Q: An arginine sits beside a proline in one of the target's loops, at a site otherwise rich in hydrophobic and acidic side chains. The target is a phytase-like domain-containing protein from Pseudomonadota, possibly just one domain of it, and the binder is a 90-residue minibinder.

Target sequence: MGRHNPLLPLESADHAIGDFNLIGGTRGLIIERDSRQGDPREAWADNPAEFKRIYLIDLDRTDEQGVLEKIAYIDLMNIQDPDGIAPRGTVNGIFNFPFVTIENVDRVDESTIVVANDNNYPFSIGRQQGRADDNELILLDVEDFLNAQ

Starting binder: MKIYIIRFNEDGELDEIYFPTRSGKIKIYVYLDANYSIKEQIEVAKKIYKGLKEFRKIVDEYEKNGELDEEELEKLIEKFVKKLKEELKK

Co-folded model of the target and the binder:
């Protein structure tokens, strides 16, 4: 929980912050996402997801106005899955996370984060046409990201 | 980048686990008579991941040594699921 009032610069006015967790010292993970759902690679999605990111930030790394530096990011719309581990959401080796409410990110260990959507059952329909979403909790091995300076 | 998928159904019940092995992937179906809130799902997922790291090492060793066939894999999964259920019901 951040007790400071740092500012995350949003890449667009229509984006929202989905979660923020400190992961050791002053370093943290923060979600920025658009309010869209649905896989842009699927024809059924009228207004598909375009922007879902996790940033690495440091509360001590701000400008004079308290604007956080975005040290590194994970693009949740472009996750590598060459072996097709995911049962749904991987096309040509690329897995995405096209949910409106991506509500949780946390560090699990030195190299791993967990990311989860909140499906707001039955309202979220990001994965499959006409079917309410499940909660998908993904574990990502992102050591370089977590150690970025 | 390796990914693991843990899925909870509409009722907040653990349902499916997907993770990579040395030569492919494994899907595990797990049913627990428990409904988890999203916060609880995160904590359950962390516990599952911890167990999966150890389980994957076991599976990878069997694959490396040519000791893994469908029957042996089924036995290993059964033991893992039993242990997982015990851990999650505490």
């Amino acid at each position: 929980m951040g007790r400071h009032n740092p500012l995350l610069p949003l890449e667009s006015a229509d984006h929202a912050i989905g979660d923020f967790n400190l992961i050791g010292g002053t370093r943290g993970l923060i979600i920025e996402r658009d309010s869209r759902q649905g896989d842009p690679r699927e024809a059924w999605a009228d207004n598909p997801a375009e922007f879902k990111r996790i940033y690495l930030i440091d509360l001590d790394r701000t400008d004079e106005q308290g604007v956080l530096e975005k040290i590194a990011y994970i693009d949740l719309m472009n996750i590598q899955d060459p072996d097709g581990i995911a049962p749904r959401g991987t096309v040509n080796g690329i897995f995405n996370f096209p949910f409106v409410t991506i509500e949780n990110v946390d560090r699990v260990d030195e190299s791993t984060i967990v990311v989860a959507n909140d499906n707001n059952y039955p309202f979220s329909i990001g994965r499959q046409q006409g079917r309410a979403d499940d909660n998908e909790l993904i574990l990502l091995d992102v050591e370089d990201f977590l150690n970025a300076q | 980048m390796k990914i693991y998928i843990i899925r909870f159904n509409e009722d907040g019940e653990l349902d499916e686990i997907y993770f990579p092995t040395r030569s492919g992937k494994i899907k595990i179906y797990v049913y627990l008579d428990a409904n988890y809130s999203i916060k609880e799902q995160i904590e359950v997922a962390k516990k599952i991941y911890k167990g999966l790291k150890e389980f994957r090492k076991i599976v990878d060793e069997y694959e490396k040594n040519g000791e893994l066939d469908e029957e042996e894999l089924e036995k290993l999964i059964e033991k893992f699921v039993k242990k997982l259920k015990e851990e999650l019901k505490k």

How do they meet?

A: Every structure and binding effect here is a model's prediction, with no measurement behind it. The binder's first strand pairs with the target's through backbone hydrogen bonds to Asn135, Leu137, Leu139 and Asp141. On one side, binder side chains meet the target loop running from Ile85 to that arginine, Arg88. On the other, a binder helix lies across the target's sheet. Each round alters the incumbent, the best binder so far.

Q: Is the binder worse after tyrosine 4 to isoleucine, lysine 25 to glycine, glutamine 41 to leucine and tyrosine 49 to alanine?

A: Yes, it is predicted to bind far worse. Ala49 still touches target Leu139 but loses the ring's contacts with Val108 and Thr112. Gly25 and Leu41 give up hydrogen bonds to target Gly84 and Asn135, while Ile4 preserves the strand pairing. The losses probably add up, and the starting design stays.

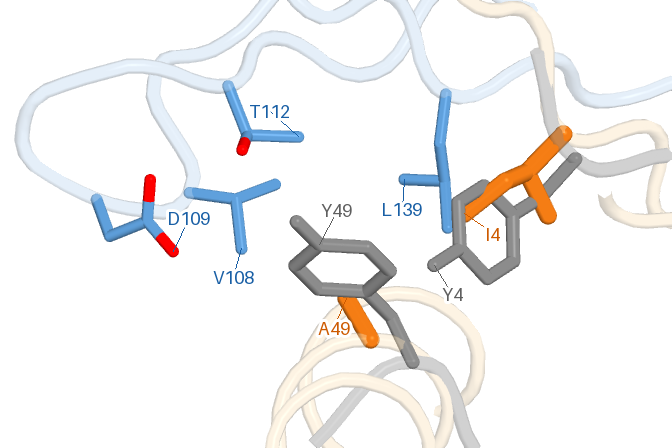
Tyrosine 49 to alanine and tyrosine 4 to isoleucine, with old side chains gray, new ones orange, and target Val108, Thr112 and Leu139 blue. Here and below, any dashes link polar atoms that lie close in one sampled model; the text goes by what most predictions agree on, which may be fewer bonds.

Q: Would arginine 7 to tyrosine tighten or loosen the grip on the target?

A: Tighten it, by prediction. Arg7 forms a salt bridge with target Asp134 but lies near the likewise positive Arg88. Tyr7 instead rests against target Pro87, Arg88 and Glu136. Removing the repulsion and laying a ring along the loop plausibly outweigh the lost bridge. This design becomes the incumbent.

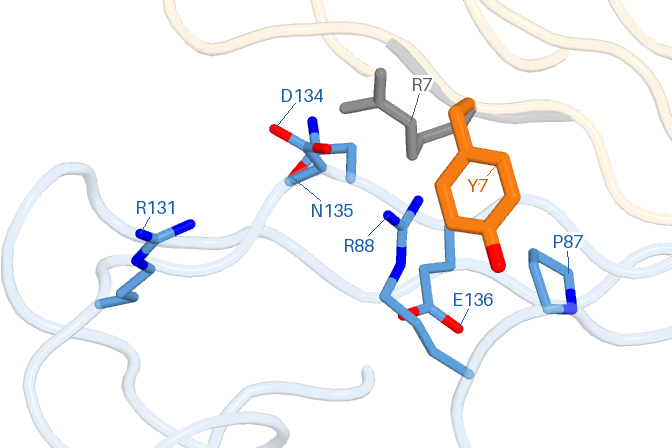
Arginine 7 to tyrosine, beside target Pro87, Arg88, Asp134 and Glu136.

Q: Is it true that tyrosine 49 to phenylalanine would impair recognition?

A: Not true; predicted recognition stays steady. Phe49 covers the same target residues, Val108, Thr112 and Leu139, without the hydrogen bond to Thr112. That suggests the hydroxyl contributes little. With nothing gained, the incumbent keeps Tyr49.

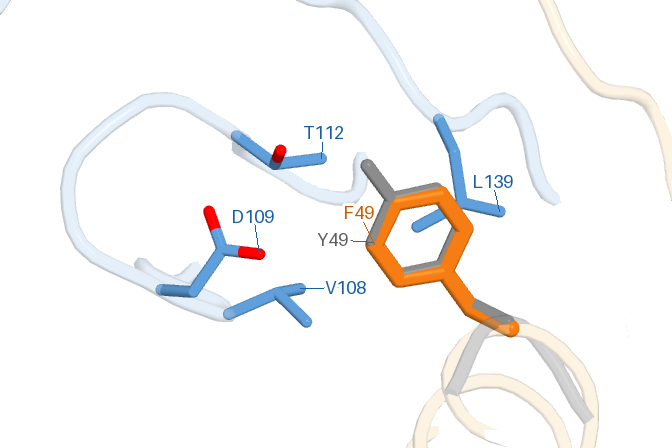
Tyrosine 49 to phenylalanine, with target Val108, Thr112 and Leu139.

Q: Would lysine 2 to serine, isoleucine 5 to leucine, tyrosine 7 to phenylalanine and isoleucine 42 to phenylalanine be expected to raise or lower binding?

A: Lower it, most likely, so they are dropped. Ser2 and Phe7 keep their partners, Leu5 adds target Ile85, and Phe42 spreads onto target Val105, Asp106 and Ala116. Binder Gln41 leaves target Leu137, but the contacts offer no clear explanation.

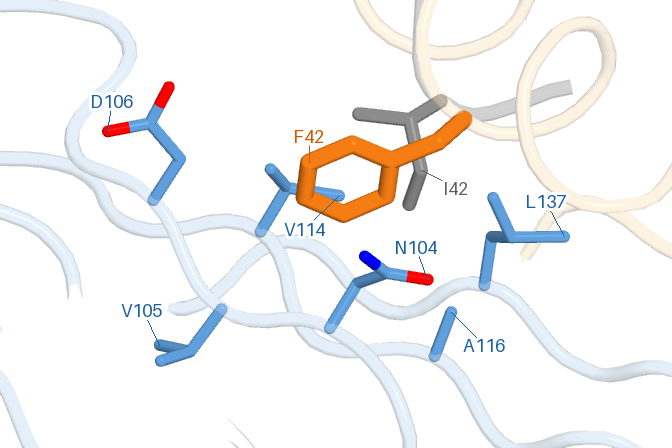
Isoleucine 42 to phenylalanine, among target Asn104, Asp106, Val114 and Leu137.

Q: What is the verdict on isoleucine 5 to glutamate, isoleucine 6 to valine, glutamate 16 to leucine and glutamine 41 to alanine: tighter, looser or the same?

A: Far looser in the prediction, which finds no reliable placement for the binder. Ile5 normally nestles among target Ala86, Phe95 and Ile138, where a charge is probably costly. The side chains that bond to target Arg88 and Asn135, Glu16 and Gln41, also disappear.

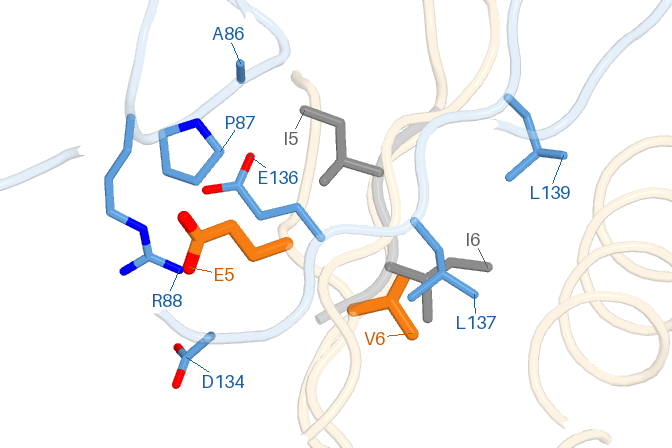
Isoleucine 5 to glutamate and isoleucine 6 to valine, overlaid on the earlier pose near target Ala86, Leu137 and Leu139.

Q: Is the interaction likely to be reinforced by isoleucine 3 to proline, isoleucine 6 to serine, isoleucine 38 to valine and alanine 45 to valine?

A: No, it is predicted to be badly undermined. Pro3 loses the packing against target Ile85, Phe95 and Leu140. Ser6 bonds to target Arg88 and no longer pairs with Leu137. Proline suits strands poorly, so a disturbed first strand may outweigh the contacts that Val38 and Val45 add.

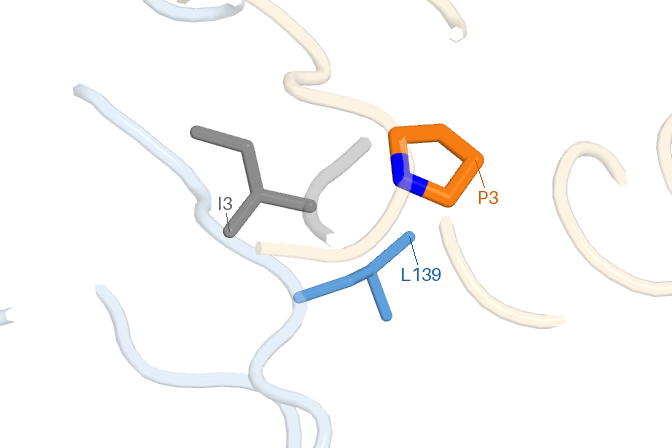
Isoleucine 3 to proline near target Leu139, with the old binder overlaid on the new pose.

Q: Is the binder worse than the incumbent after isoleucine 3 to valine, tyrosine 7 to leucine, glutamate 10 to isoleucine and isoleucine 38 to methionine?

A: Yes, its computed binding is much worse. Val3 retains only target Leu140, and Leu7 only Glu136. Ile10 cannot hydrogen bond to target Tyr121 as glutamate does. Met38 reaches target Asp118, apparently too little to offset the thinner coverage of the loops.

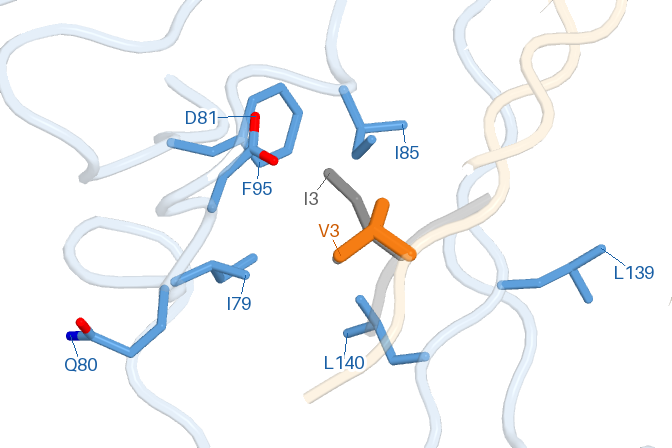
Isoleucine 3 to valine, with target Asp81, Ile85, Phe95 and Leu140.

Q: Would glutamate 10 to phenylalanine, glutamate 16 to arginine, isoleucine 38 to alanine and isoleucine 42 to arginine tighten or loosen the grip?

A: Loosen it greatly, the model predicts. Arg16 trades a salt bridge with target Arg88 for one with Asp134, while lying near the positive Arg88 and Arg131. Arg42 bridges to target Asp19 but leaves Asn104 and Leu137. Phe10 loses the hydrogen bond to target Tyr121, and Ala38 has no lasting contact. The new bridges seem a poor exchange.

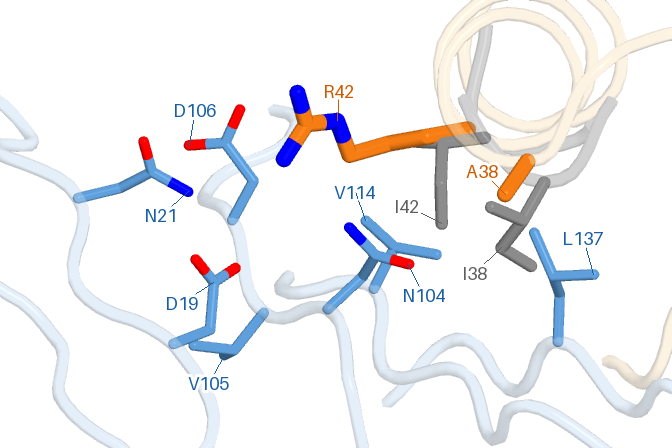
Isoleucine 42 to arginine and isoleucine 38 to alanine, near target Asp19, Asn104, Val114 and Leu137.

Q: Isoleucine 3 to lysine, tyrosine 4 to phenylalanine, glycine 24 to methionine and lysine 46 to glutamate would impair recognition. True?

A: True, severely so by prediction, and no dependable pose emerges. The old contacts suggest why: Lys3 would bring a charge to target Phe95 and Leu140, and Glu46 would turn a salt bridge with target Asp106 into repulsion.

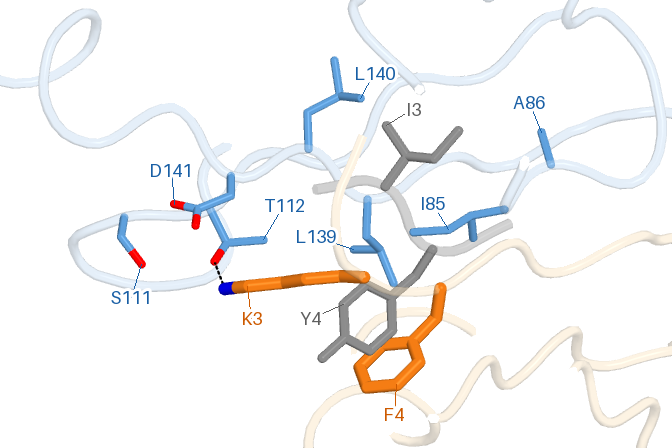
Isoleucine 3 to lysine and tyrosine 4 to phenylalanine, with target Ile85, Leu139 and Leu140.

Q: Should isoleucine 6 to leucine, isoleucine 42 to methionine, alanine 45 to glutamate and tyrosine 49 to phenylalanine raise or lower predicted binding?

A: Lower it, most likely by a lot. Leu6 shifts its packing from target Leu139 to Leu137, and Met42 loses target Val114. Glu45 presses a charged side chain against target Val114 and Leu137, a plausible penalty. Phe49, neutral on its own, is the least likely cause.

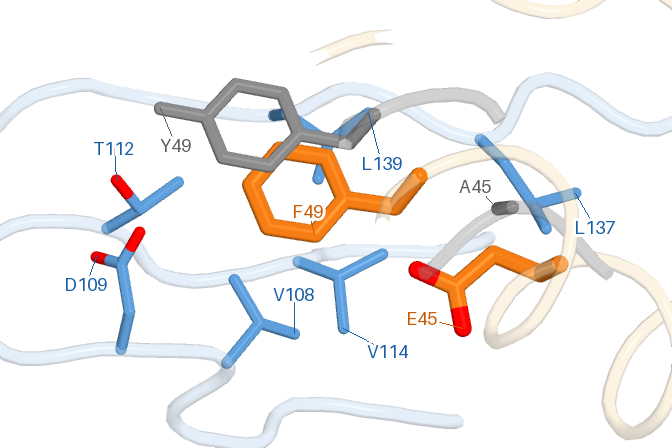
Tyrosine 49 to phenylalanine and alanine 45 to glutamate, over target Val108, Val114, Leu137 and Leu139.

Q: Tighter, looser or the same with lysine 2 to glutamate, isoleucine 3 to leucine, tyrosine 4 to methionine and isoleucine 5 to valine?

A: About the same, as computed, so the incumbent stays. Glu2 and Met4 keep their backbone bonds, although Glu2 lies near the negative target Asp141. Leu3 still reaches target Phe95, and Val5 holds Ala86 and Ile138. The strand seems to tolerate these hydrophobic exchanges.

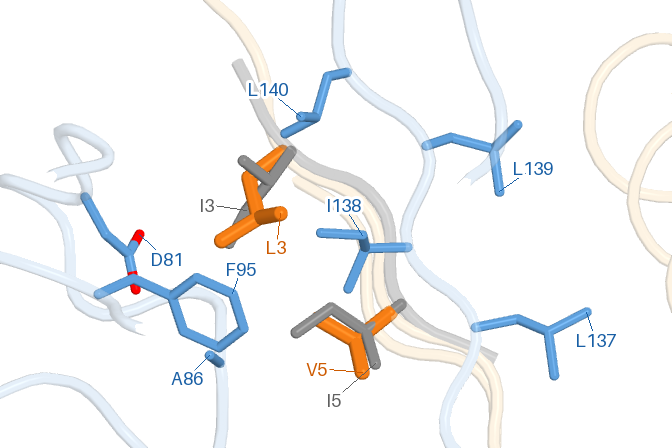
Isoleucine 3 to leucine and isoleucine 5 to valine, facing target Ala86, Phe95 and Ile138.

Q: Would isoleucine 5 to histidine, tyrosine 7 to phenylalanine, glutamate 16 to methionine and proline 20 to glutamate reinforce the interaction?

A: No, they are expected to undermine it greatly. His5 gains a hydrogen bond to target Glu136 but puts a polar ring against Phe95 and Ile138. Glu20 approaches the like-charged target Asp83, Met16 loses the Arg88 bridge, and Phe7 keeps its contacts. Misplaced polarity may be responsible.

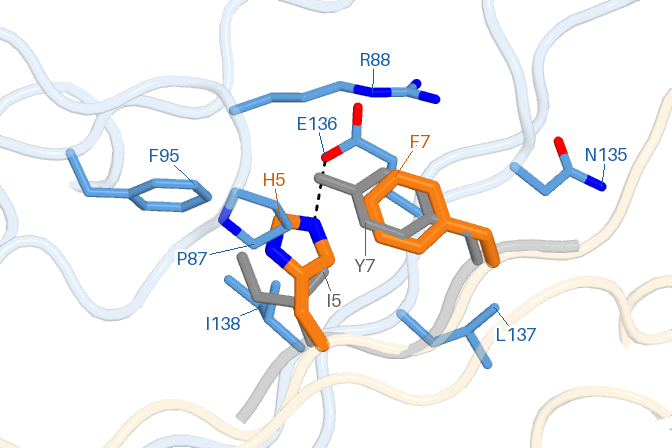
Isoleucine 5 to histidine and tyrosine 7 to phenylalanine, beside target Pro87, Phe95 and Glu136.

Q: Is the binder worse after asparagine 9 to lysine, glutamate 16 to methionine, tyrosine 18 to leucine and isoleucine 38 to phenylalanine?

A: No, it is predicted to bind about the same, and the incumbent stands. Where Ile38 only grazes the target, Phe38 settles against Glu103, Asn104 and Ala116 through Asp118. Leu18 adds target Ile85, and Lys9 stays peripheral. Met16 forfeits the bridge to target Arg88, so either gains and losses cancel or none matters much.

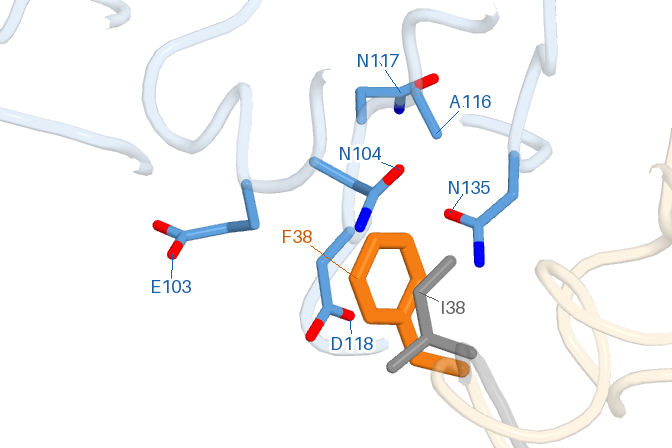
Isoleucine 38 to phenylalanine, with target Glu103, Asn104, Ala116 and Asp118.

Q: Would isoleucine 38 to leucine alone tighten or loosen the grip?

A: Likely neither, by prediction. Leu38 turns glancing contact into packing against target Glu103 and Asp118, but these acidic residues probably offer a hydrophobic side chain little. Ile38 stays.

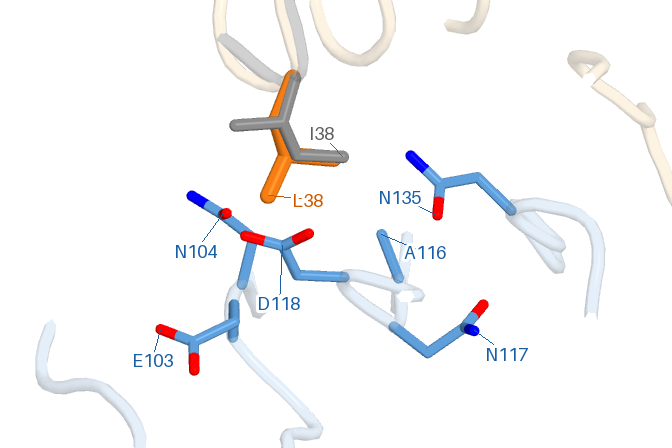
Isoleucine 38 to leucine, near target Glu103, Asn104 and Asp118.

Q: Is it true that lysine 2 to asparagine, isoleucine 3 to methionine, tyrosine 18 to isoleucine and lysine 53 to leucine would impair recognition?

A: Not true; modelled recognition holds steady, and the incumbent remains. Met3 keeps target Phe95 and Leu140 covered, while Ile18 adds Ile85. Asn2 loses the backbone bond to target Asp141 and Leu53 the salt bridge to target Asp109, suggesting that neither is essential.

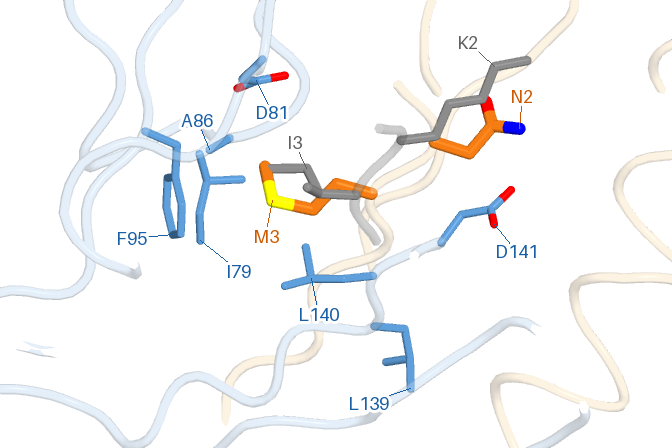
Isoleucine 3 to methionine and lysine 2 to asparagine, with target Phe95, Leu140 and Asp141.

Q: Would tyrosine 4 to arginine, tyrosine 7 to glutamate, tyrosine 18 to phenylalanine and glycine 24 to alanine be expected to raise or lower binding?

A: Lower it sharply, most likely, and the model cannot place this binder with confidence. Charges replace the rings lying on target Leu139 and Pro87. Glu7 might attract target Arg88, but would also neighbour the acidic Asp134 and Glu136. No single substitution can be blamed.

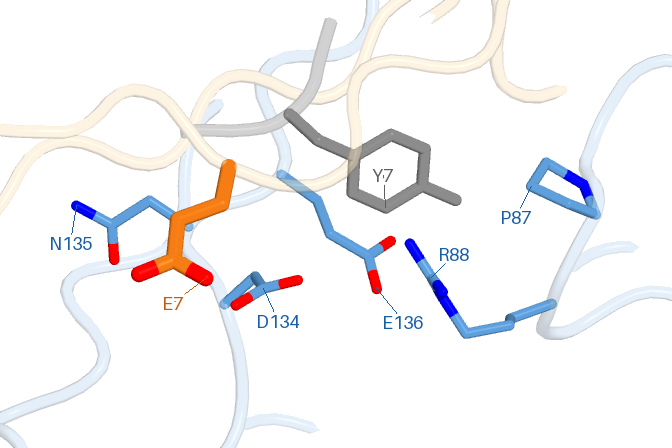
Tyrosine 7 to glutamate, overlaid on the earlier pose beside target Arg88, Asp134 and Glu136.

Q: What is the verdict on isoleucine 3 to tyrosine, glutamate 10 to aspartate, phenylalanine 19 to tyrosine and proline 20 to valine?

A: Much looser, as predicted. Tyr3 merely brushes target Ile85 and loses Asp81, Phe95 and Leu140, perhaps because it is too bulky to fit. Asp10 and Val20 keep their partners, and Tyr19 loses only a faint contact, leaving position 3 the main suspect.

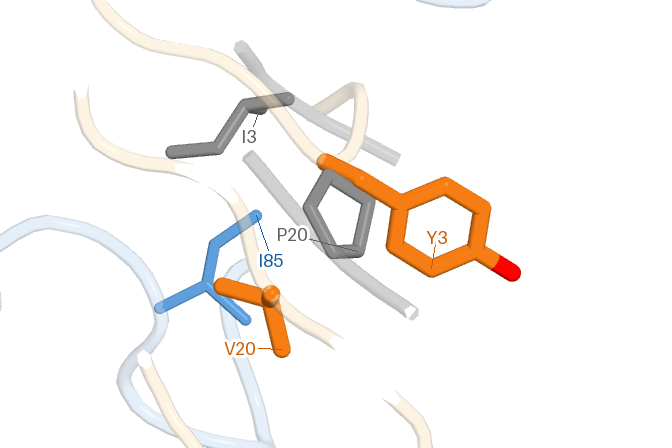
Isoleucine 3 to tyrosine and proline 20 to valine near target Ile85, with the old binder overlaid on the new pose.

Q: Is the interaction likely to be reinforced by lysine 2 to glutamate, tyrosine 4 to phenylalanine, isoleucine 5 to valine and lysine 25 to arginine?

A: Yes, it is predicted to be reinforced, and all four enter the incumbent. Arg25 keeps lysine's hydrogen bond to the backbone of target Gly84 and also bonds to that of Ile85. Glu2 and Phe4 maintain the strand pairing, while Val5 leaves target Phe95 but holds Ala86 and Ile138. Since Glu2 and Val5 also appear in a neutral round, Arg25 or Phe4 may supply the gain, though neither is isolated.

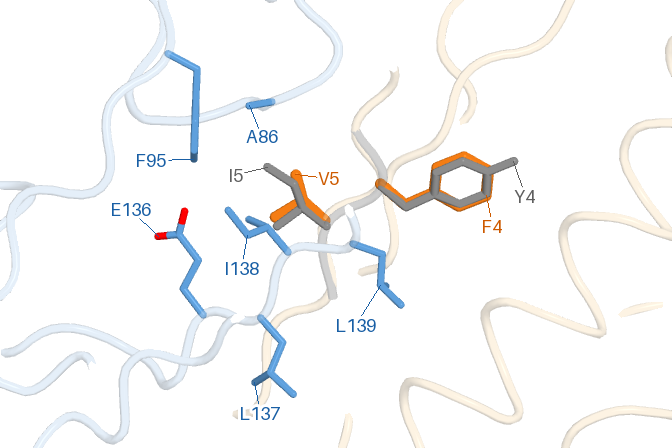
Isoleucine 5 to valine and tyrosine 4 to phenylalanine, with target Ala86, Phe95, Ile138 and Leu139.

Q: Is the binder worse than this incumbent after glutamate 2 to methionine, phenylalanine 4 to leucine, phenylalanine 8 to tryptophan and alanine 45 to valine?

A: Yes, it is predicted to bind far worse. The strand's start slips: Met1 now pairs with target Asp141, and Met2 takes over Ile3's place against target Ile85. Leu4 keeps its contacts, and Trp8 loses the packing on target Leu137, which Val45 now meets. The shifted pairing and larger ring may both cost something.

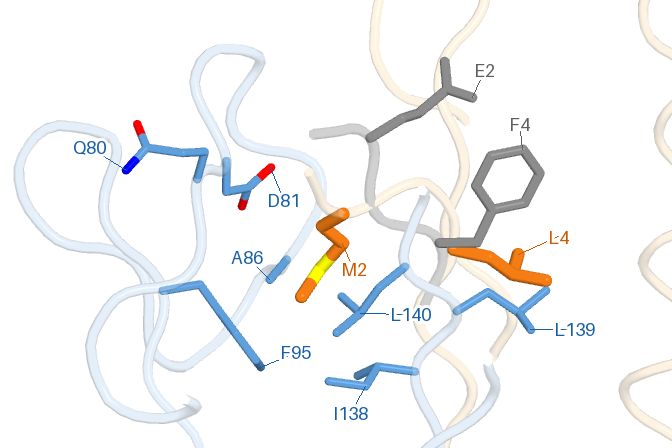
Glutamate 2 to methionine and phenylalanine 4 to leucine, near target Gln80, Phe95, Ile138 and Leu139.

Q: Which design is best overall?

A: The one carrying lysine 2 to glutamate, tyrosine 4 to phenylalanine, isoleucine 5 to valine, arginine 7 to tyrosine and lysine 25 to arginine. It is predicted to bind far better than the start, with a confidently modelled interface.

Final binder: MEIFVIYFNEDGELDEIYFPTRSGRIKIYVYLDANYSIKEQIEVAKKIYKGLKEFRKIVDEYEKNGELDEEELEKLIEKFVKKLKEELKK

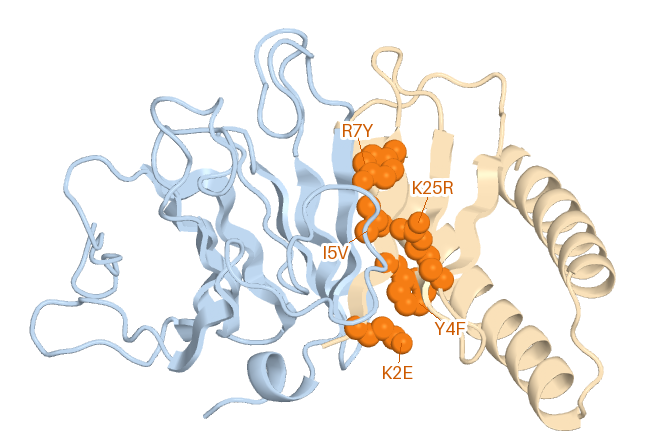
The whole final complex, with the target pale blue, the binder pale orange and side chains that differ from the start as orange spheres.

Q: What does this target want from a binder?

A: The predictions favor an intact first strand, with binder positions 2, 4, 6 and 8 paired to the target's backbone from Asp141 to Asn135. Positions 3 and 5 suit nonaromatic hydrophobic side chains facing the patch around target Phe95 and Ile138: isoleucine, leucine or methionine at 3, and isoleucine or valine at 5. Hydrophobic residues at 4, 6 and 8 cover target Leu139 and Leu137.

Tyrosine at 7, against target Pro87 and Arg88, is the one gain traced to a single substitution. Arginine at 25, bonding to that loop's backbone, is favored less certainly. On the helix, the preferred designs keep a small residue at 45, lysine at 46 opposite target Asp106, and an aromatic ring at 49.

The things to avoid, all inferred from grouped substitutions, are charged or polar residues at 3, 5 and 45, proline or tyrosine at 3, and positive charges beside target Arg88. Extra contact alone, as at position 38, brings no predicted gain.